Designing a minibinder against a bacterial DUF5675 domain-containing protein

Target sequence: MTVHDFPRETLTLKRIRSGDDGVFGHLFRSKEQLGVTCEDPWNDNRRGKSCIPTGRYLCVPHSGTKYKGVWEVNGVPGRSAILIHAGYTIDDTQGCILVGQTFGYLSEKPAVLNSRLTLAKLKKLLPDQFILGIQDATNLKPSKE

Starting binder: QTEEEKLKKEIKELYKDLAENYDKMDQEEFDKKAEEIIKEIEKNPKLKEYFDKIIKEGLKDPDAGFEFWKMIQ

Backbone model:
């Protein structure tokens, strides 16, 4: 008899708004919105400059010392040390994923707010490992007149 | 002043120090101050209710969230 693990949790990061000031999205577990996200604009998957490609990624606890209580996103082509961590605007990330409670505005830039509290909440709510599915929905909303 | 305008002004006052000084803070200091603000909001039921409403609206519409917080500064 195989030892059958429970299915890993799957989160969805749905990117809904893109601009030079960041890529912003929703973070879901099933139909429950857990928070919002901020990522760098897409820049050809360049290390340190770009958000990561859409896809499904295994997230695991990060073992570094600078960021405690965060996840590392594994399996990103051509990338390493992609973290889910606390921060506010694209100035706080170099290709990583910032989480927050709501979309906001800080020092002339769109932002995510209450980021550290959101990360702590996720840490209590989520298992050590989960699947992150990243989707791009930035072109699905008609915004014209 | 309406009650909503008073509550908005209270939130603006709570976030004033962060908004003016974020570029002089490291991330840990900023996060600590933000946590303190949330705790203050939670002590006041009317303010918490208003804040939760703003959070909910911003979660649905990024531009609404950006616009509110832009006004707070």
């Amino acid at each position: 008899m195989t030892v059958h693990d429970f299915p890993r949790e799957t989160l969805t990061l749905k990117r809904i708004r893109s601009g030079d000031d960041g890529v912003f999205g929703h973070l879901f577990r099933s139909k429950e919105q857990l928070g919002v996200t901020c990522e760098d604009p897409w820049n050809d998957n360049r290390r340190g400059k770009s958000c990561i490609p859409t896809g499904r990624y295994l997230c695991v606890p990060h073992s570094g010392t600078k960021y405690k209580g965060v996840w590392e996103v594994n399996g990103v082509p051509g990338r390493s040390a992609i973290l889910i961590h606390a921060g506010y605007t694209i100035d706080d990330t170099q290709g990583c994923i910032l989480v927050g409670q709501t979309f906001g505005y800080l020092s002339e830039k769109p932002a995510v707010l209450n980021s550290r509290l959101t990360l702590a909440k996720l840490k209590k709510l989520l298992p050590d490992q989960f699947i992150l599915g990243i989707q791009d929905a930035t072109n699905l909303k008609p915004s014209k007149e | 002043q309406t009650e909503e305008e008073k509550l908005k002004k209270e939130i603006k006052e709570l976030y004033k120090d962060l908004a003016e000084n974020y570029d002089k803070m490291d991330q840990e200091e900023f996060d600590k101050k933000a946590e303190e603000i949330i705790k203050e909001i939670e002590k006041n039921p009317k303010l918490k209710e208003y804040f939760d409403k703003i959070i909910k609206e911003g979660l649905k519409d990024p531009d609404a969230g950006f616009e509110f917080w832009k006004m707070i500064q």

Each effect described here rests on how a model scores a predicted interface, so structures and outcomes alike are computed, not measured.

1. What does p.Phe66Glu, in binder helix 4, do relative to the reference (the best design so far, initially the starting binder)? Result: Predicted affinity falls sharply. Phe66 rests against target Arg17, Phe24, Phe103 and Pro110, whereas the variant cannot be placed reliably. A carboxylate probably suits this largely nonpolar patch poorly, even with an arginine nearby.

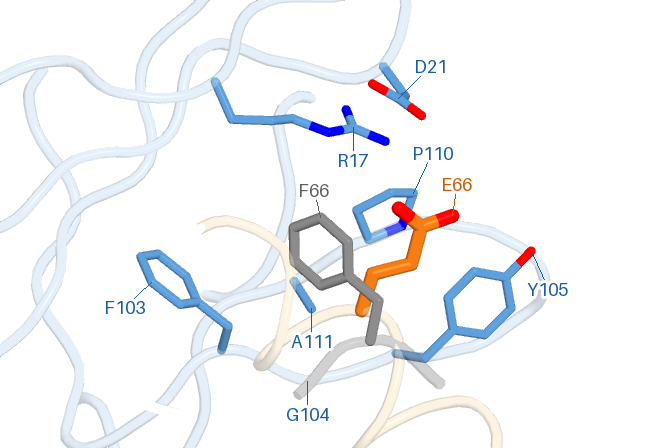
Replacement p.Phe66Glu laid onto the reference pose, with the old side chain gray, the new one orange and target residues, including Arg17, Phe103 and Pro110, blue. Here and below, any dashes link polar atoms that lie close in one sampled model; a bond that most other predictions lack is treated as absent in the text.

2. How does p.Glu28Gly, in binder helix 2, compare? Result: The variant ranks about level and is not kept. Either residue only grazes target Arg116, so the glutamate seems to contribute little. Elsewhere, binder Gln27 gains contact with Arg116, and binder Gln73 stops lying against target Tyr105.

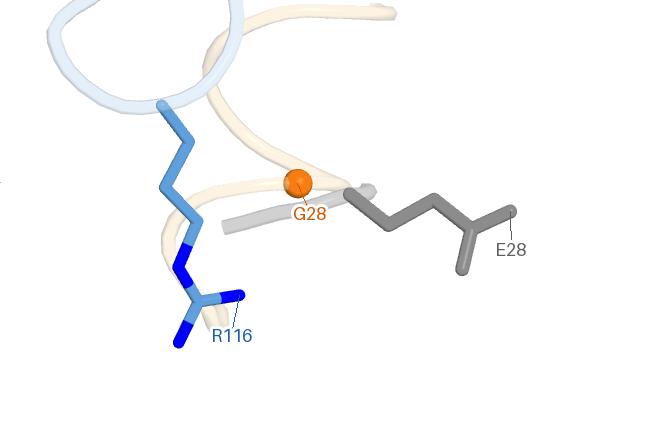
Replacement p.Glu28Gly near target Arg116, with the old binder laid onto the new pose.

3. What follows from p.Pro62Tyr, in binder helix 4? Result: The replacement is expected to hurt, and is dropped. Pro62 touches target Ile16, Arg17 and Phe103. With tyrosine the binder's position becomes uncertain, and the contacts do not reveal why.

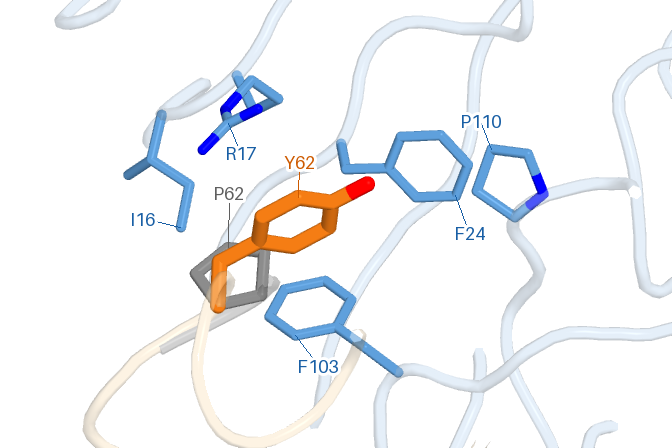
Replacement p.Pro62Tyr with target Ile16, Arg17, Phe24, Phe103 and Pro110.

4. Does p.Lys60Gln, in binder helix 3, make a difference? Result: Predicted affinity holds roughly steady, and the reference stands. Lysine brushes target His26, while glutamine brushes target Gln33. The positive charge appears dispensable at this peripheral position.

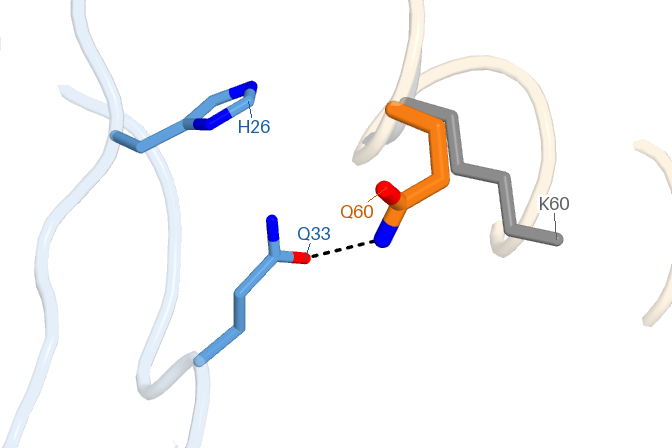
Replacement p.Lys60Gln beside target His26 and Gln33.

5. How does the binder fare with p.Lys24Tyr, in a loop, plus p.Gly58Lys, in helix 3? Result: This variant ranks lower and is set aside. Lys24 has no consistent target partner, Gly58 lies just within reach of target Thr102 and Phe103, and the variant has no dependable pose. A long side chain at 58 might crowd that target strand, but the two effects cannot be separated.

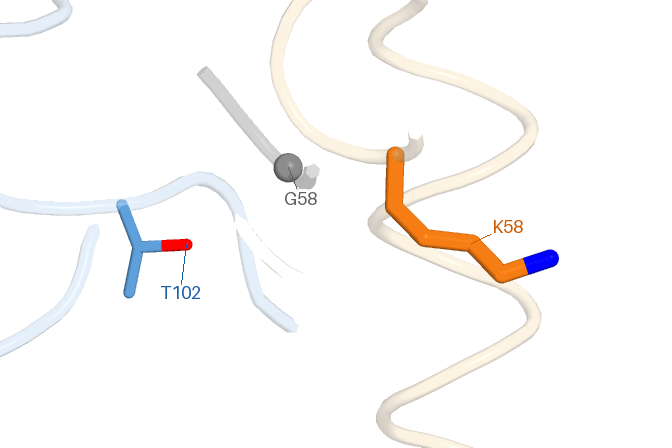
Replacement p.Gly58Lys near target Thr102.

6. What happens with p.Tyr15Phe, in binder helix 1, and p.Trp69Tyr, in helix 4? Result: The variant is predicted to bind more weakly and is discarded. Tyr15 makes no lasting target contact, but Trp69 hydrogen-bonds to the backbone of target Phe103 and covers Gly104, Tyr105 and Leu113. The new complex is too uncertain to interpret. Losing the broad indole ring is a plausible cause, although this pair does not isolate it.

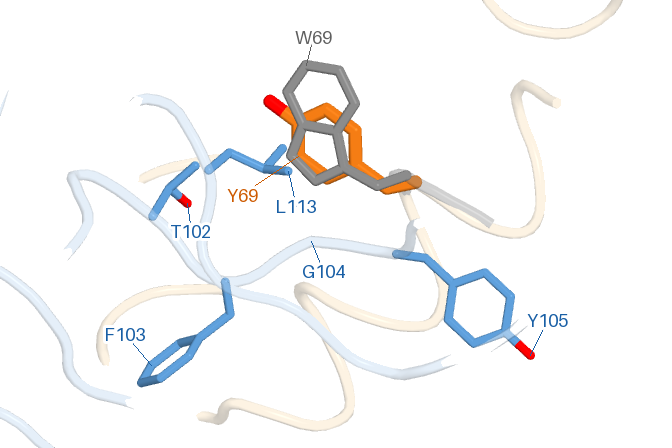
Replacement p.Trp69Tyr with target Phe103, Gly104, Tyr105 and Leu113.

7. Where do p.Asn21Gln, in binder helix 1, and p.Gln27Glu, in helix 2, leave the design? Result: By the score, the variant is comparable to the reference, which stays. Position 21 has no regular target contact either way. Gln27 lies against target Tyr88 and shares a backbone hydrogen bond with it, while Glu27 leans on target Arg116 instead. One contact may offset the other.

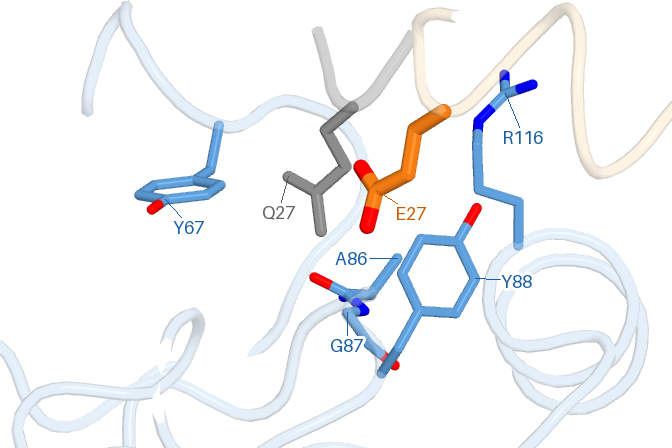
Replacement p.Gln27Glu with target Ala86, Tyr88 and Arg116.

8. What is the effect of p.Phe66Thr, in binder helix 4? Result: The variant ranks far lower and is rejected. No trustworthy pose emerges to compare with the phenylalanine's fit against target Arg17, Phe24, Phe103 and Pro110. Threonine is uncharged, so charge alone is unlikely to explain variant 1. Both replacements remove a large hydrophobic ring.

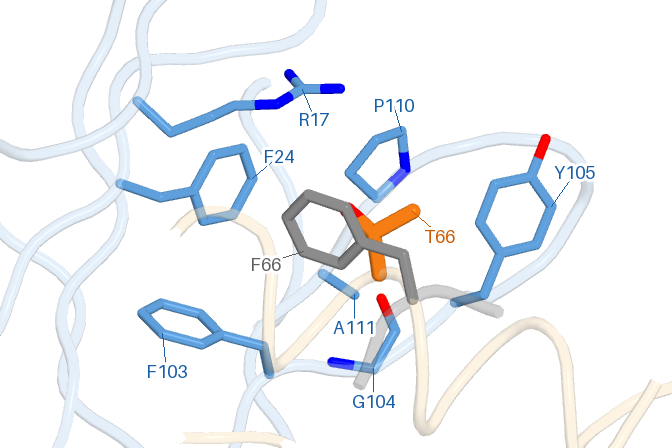
Replacement p.Phe66Thr laid onto the reference pose, near target Arg17, Phe24, Phe103 and Pro110.

9. How does p.Trp69Gly, in binder helix 4, perform? Result: It is inferior by the score, so the reference remains. The variant's placement is unreliable. Glycine has no side chain to bond with the backbone of target Phe103 or to cover Gly104, Tyr105 and Leu113, and it may also loosen the helix.

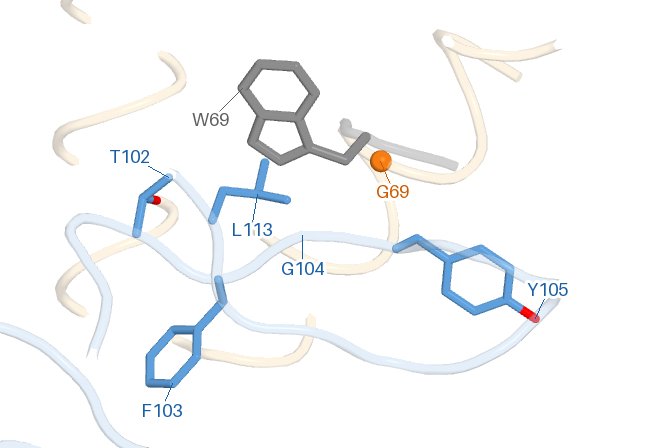
Replacement p.Trp69Gly with target Phe103, Gly104, Tyr105 and Leu113.

10. What comes of p.Ile55Leu, in binder helix 3? Result: Predicted affinity barely moves, and isoleucine is retained. Both isomers sit against target Thr102. Backbone hydrogen bonds appear from binder Leu55 and Leu59 to Thr102, from binder Gly58 to target Phe103, and from binder Lys60 to target His26. Extra modelled bonds evidently need not raise the ranking.

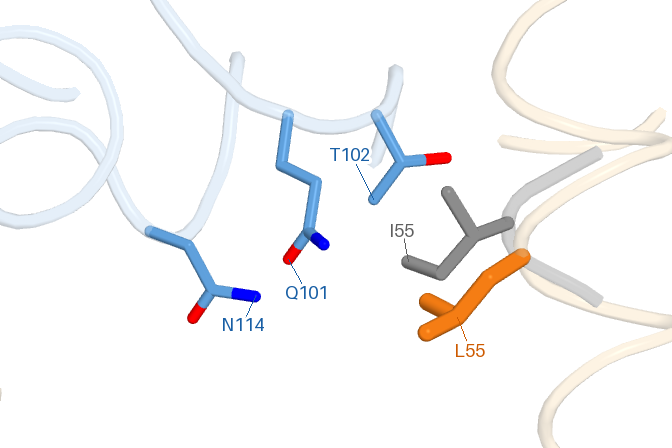
Replacement p.Ile55Leu beside target Gln101, Thr102 and Asn114.

11. Does p.Glu35Gln, in binder helix 2, alter the ranking? Result: The variant ranks much the same and is not adopted. Glutamate rests on target Leu117, which glutamine only skims. Neither that contact nor the charge seems decisive in this reference.

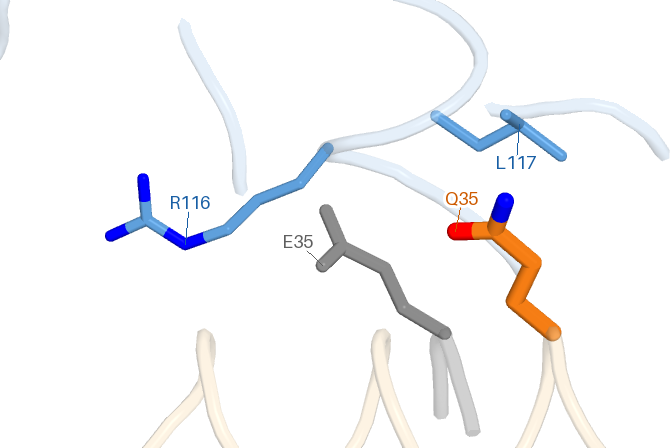
Replacement p.Glu35Gln near target Arg116 and Leu117.

12. What do p.Leu59Gln and p.Lys60Asn, both in binder helix 3, do together? Result: Predicted affinity rises, and the variant becomes the reference. Leu59 contacts target Gln33 and makes a backbone hydrogen bond with target His26. Gln59 keeps that bond, nestles against target Thr102, and adds a backbone bond with it and a bond to the backbone of target Gln101. Position 60 merely trades a faint touch on His26 for one on Gln33. Binder Ile55 also gains a backbone bond with Thr102, while binder Pro62 leaves target Arg17. An amide satisfying polar groups on the target strand could explain the gain, but neither replacement is tested alone.

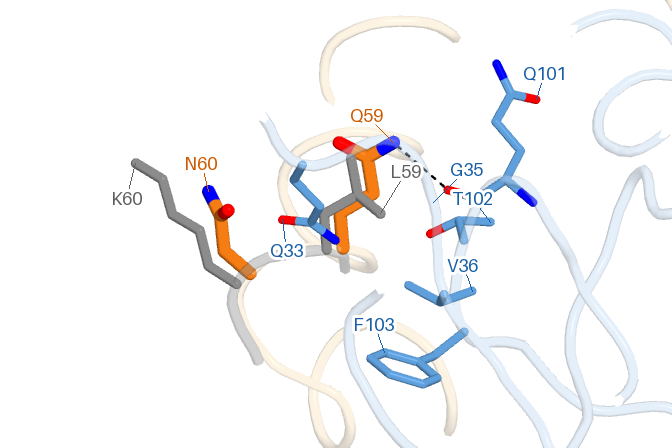
Replacements p.Leu59Gln and p.Lys60Asn with target Gln33, Gln101, Thr102 and Phe103.

13. How does p.Gln73Phe, at the binder's C-terminus, measure up? Result: It is superior by the score and is carried forward. Gln73 lies against target Tyr105 and hydrogen-bonds to its backbone; Phe73 meets target Leu106 instead. Covering that nonpolar side chain may be worth more than an exposed hydrogen bond. Binder Tyr22 and Gly58 also gain bonds to the backbones of target Ser107 and Phe103, respectively, while binder Asp23 loses its bond to Ser107.

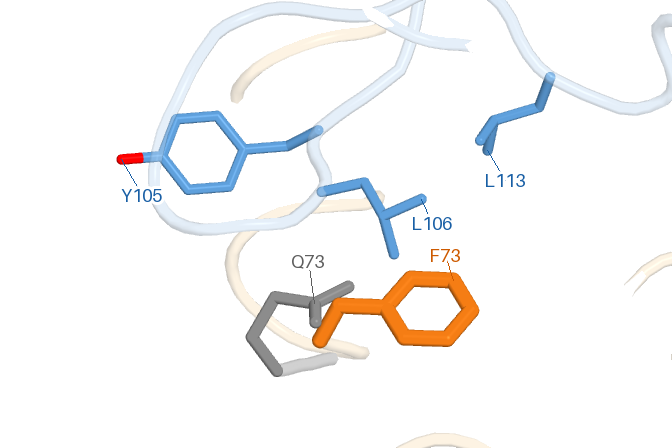
Replacement p.Gln73Phe with target Tyr105, Leu106 and Leu113.

14. What does p.Pro62Trp, in binder helix 4, bring? Result: The variant is predicted to bind more tightly and takes over as the reference. Proline now touches only target Ile16 and Phe103, whereas tryptophan spans Arg17, Phe24, Phe103 and Pro110. Binder Phe66 exchanges target Phe24 for Tyr105, and binder Glu35 forms a salt bridge with target Arg116. Binder Gln59 settles against target Gln33, giving up its His26 bond and its close fit on Thr102. The indole probably fills this patch more fully. Since tyrosine ranks lower in variant 3, aromaticity alone is no explanation: ring shape or the intervening replacements may matter.

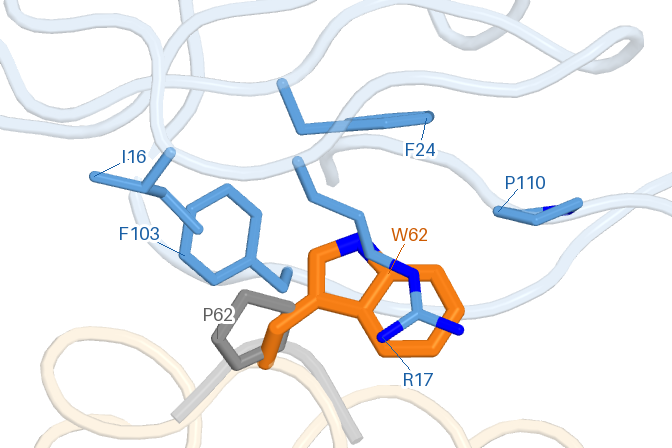
Replacement p.Pro62Trp with target Ile16, Arg17, Phe24, Phe103 and Pro110.

15. What about p.Glu28Asp, in binder helix 2? Result: No clear effect is expected, and the reference is unchanged. Aspartate forms a salt bridge with target Arg116, which glutamate scarcely reaches. An ion pair open to water may add little, consistent with glycine being tolerated here.

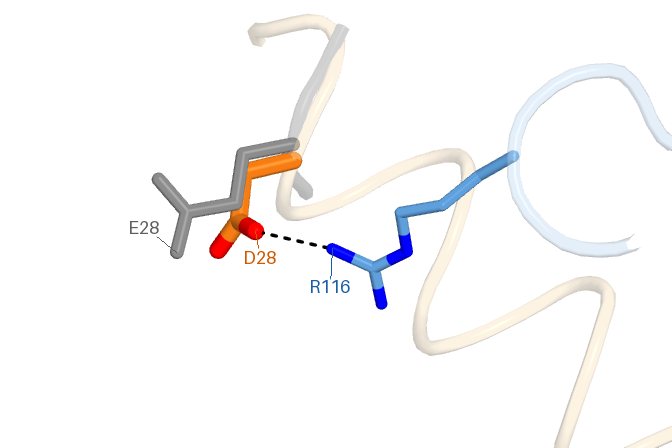
Replacement p.Glu28Asp beside target Arg116.

16. How does the design respond to p.Phe30Glu, in binder helix 2? Result: The replacement is expected to hurt badly and is not kept. Phe30 fits against target Tyr88 and Leu106, and glutamate makes only glancing contact with them. The likely cost is lost hydrophobic burial, along with a charge placed beside nonpolar groups.

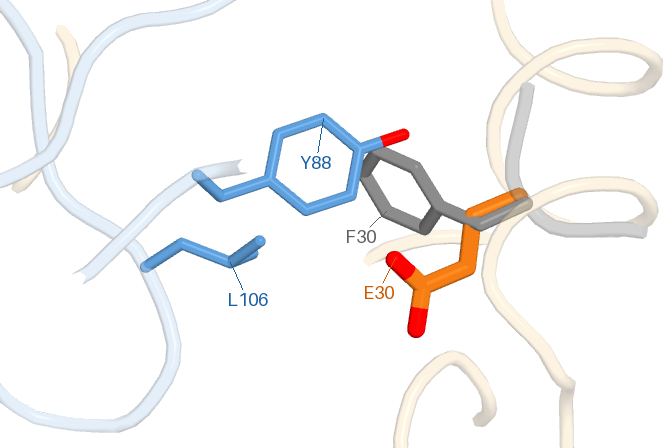
Replacement p.Phe30Glu with target Tyr88 and Leu106.

17. What does p.Trp69Val, in binder helix 4, change? Result: Predicted affinity falls steeply, and tryptophan stays. Of its target partners Gly104, Tyr105 and Leu113, valine retains only Leu113. The binder moves: its Tyr22 loses target Leu106 and Ser107, its Phe30 picks up target Arg116 and Leu117, and its Glu35 pairs with target Lys124. Hydrophobicity alone seems insufficient, and all three smaller residues tried here point to a need for the indole's breadth.

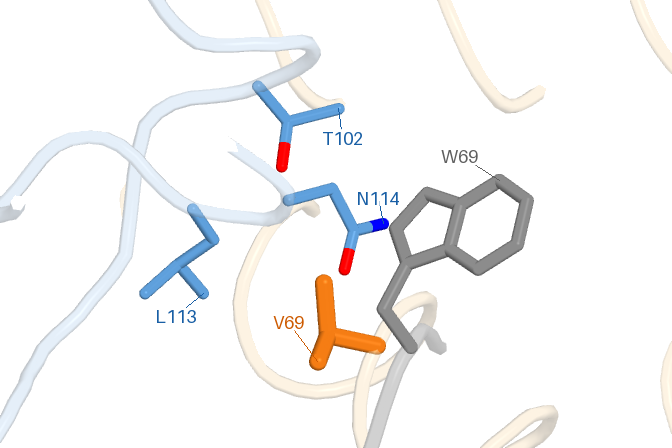
Replacement p.Trp69Val near target Thr102, Leu113 and Asn114, with the old binder laid onto the new pose.

The best design overall is variant 14, carrying p.Leu59Gln, p.Lys60Asn, p.Pro62Trp and p.Gln73Phe. It ranks far higher than the starting binder, and its interface is predicted with confidence.

Final binder: QTEEEKLKKEIKELYKDLAENYDKMDQEEFDKKAEEIIKEIEKNPKLKEYFDKIIKEGQNDWDAGFEFWKMIF

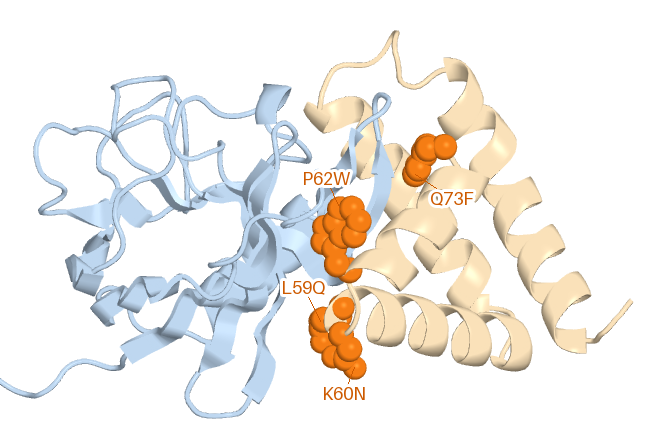
The final complex, with the target pale blue, the binder pale orange and side chains that differ from the start as orange spheres.

For this target, the predictions favor large aromatic side chains spread across the strands from Phe103 to Leu113 and their neighbors. Binder Trp62 covers target Arg17, Phe24, Phe103 and Pro110; binder Phe66 meets Tyr105 and Pro110; and binder Trp69 lies over Gly104, Tyr105 and Leu113. Binder Phe30 and Phe73 share target Leu106, with Phe30 also reaching Tyr88.

Beside target Gln33, Gln101 and Thr102, the predictions favor a hydrogen-bonding glutamine at binder position 59, tested only alongside Asn60, and accept isoleucine or leucine at 55. Binder Tyr22, Asp31 and Asp63 bond with target Ser107, Tyr88 and Arg17, respectively, but their importance is untested. The replacements at binder positions 27, 28 and 35, near target Arg116, make little computed difference.

The predictions argue against glutamate at binder positions 30 or 66, threonine at 66, smaller residues at 69, and assuming that tyrosine can stand in for tryptophan at 62. Glycine remains the cautious choice at 58, where the binder's backbone bonds directly to that of target Phe103.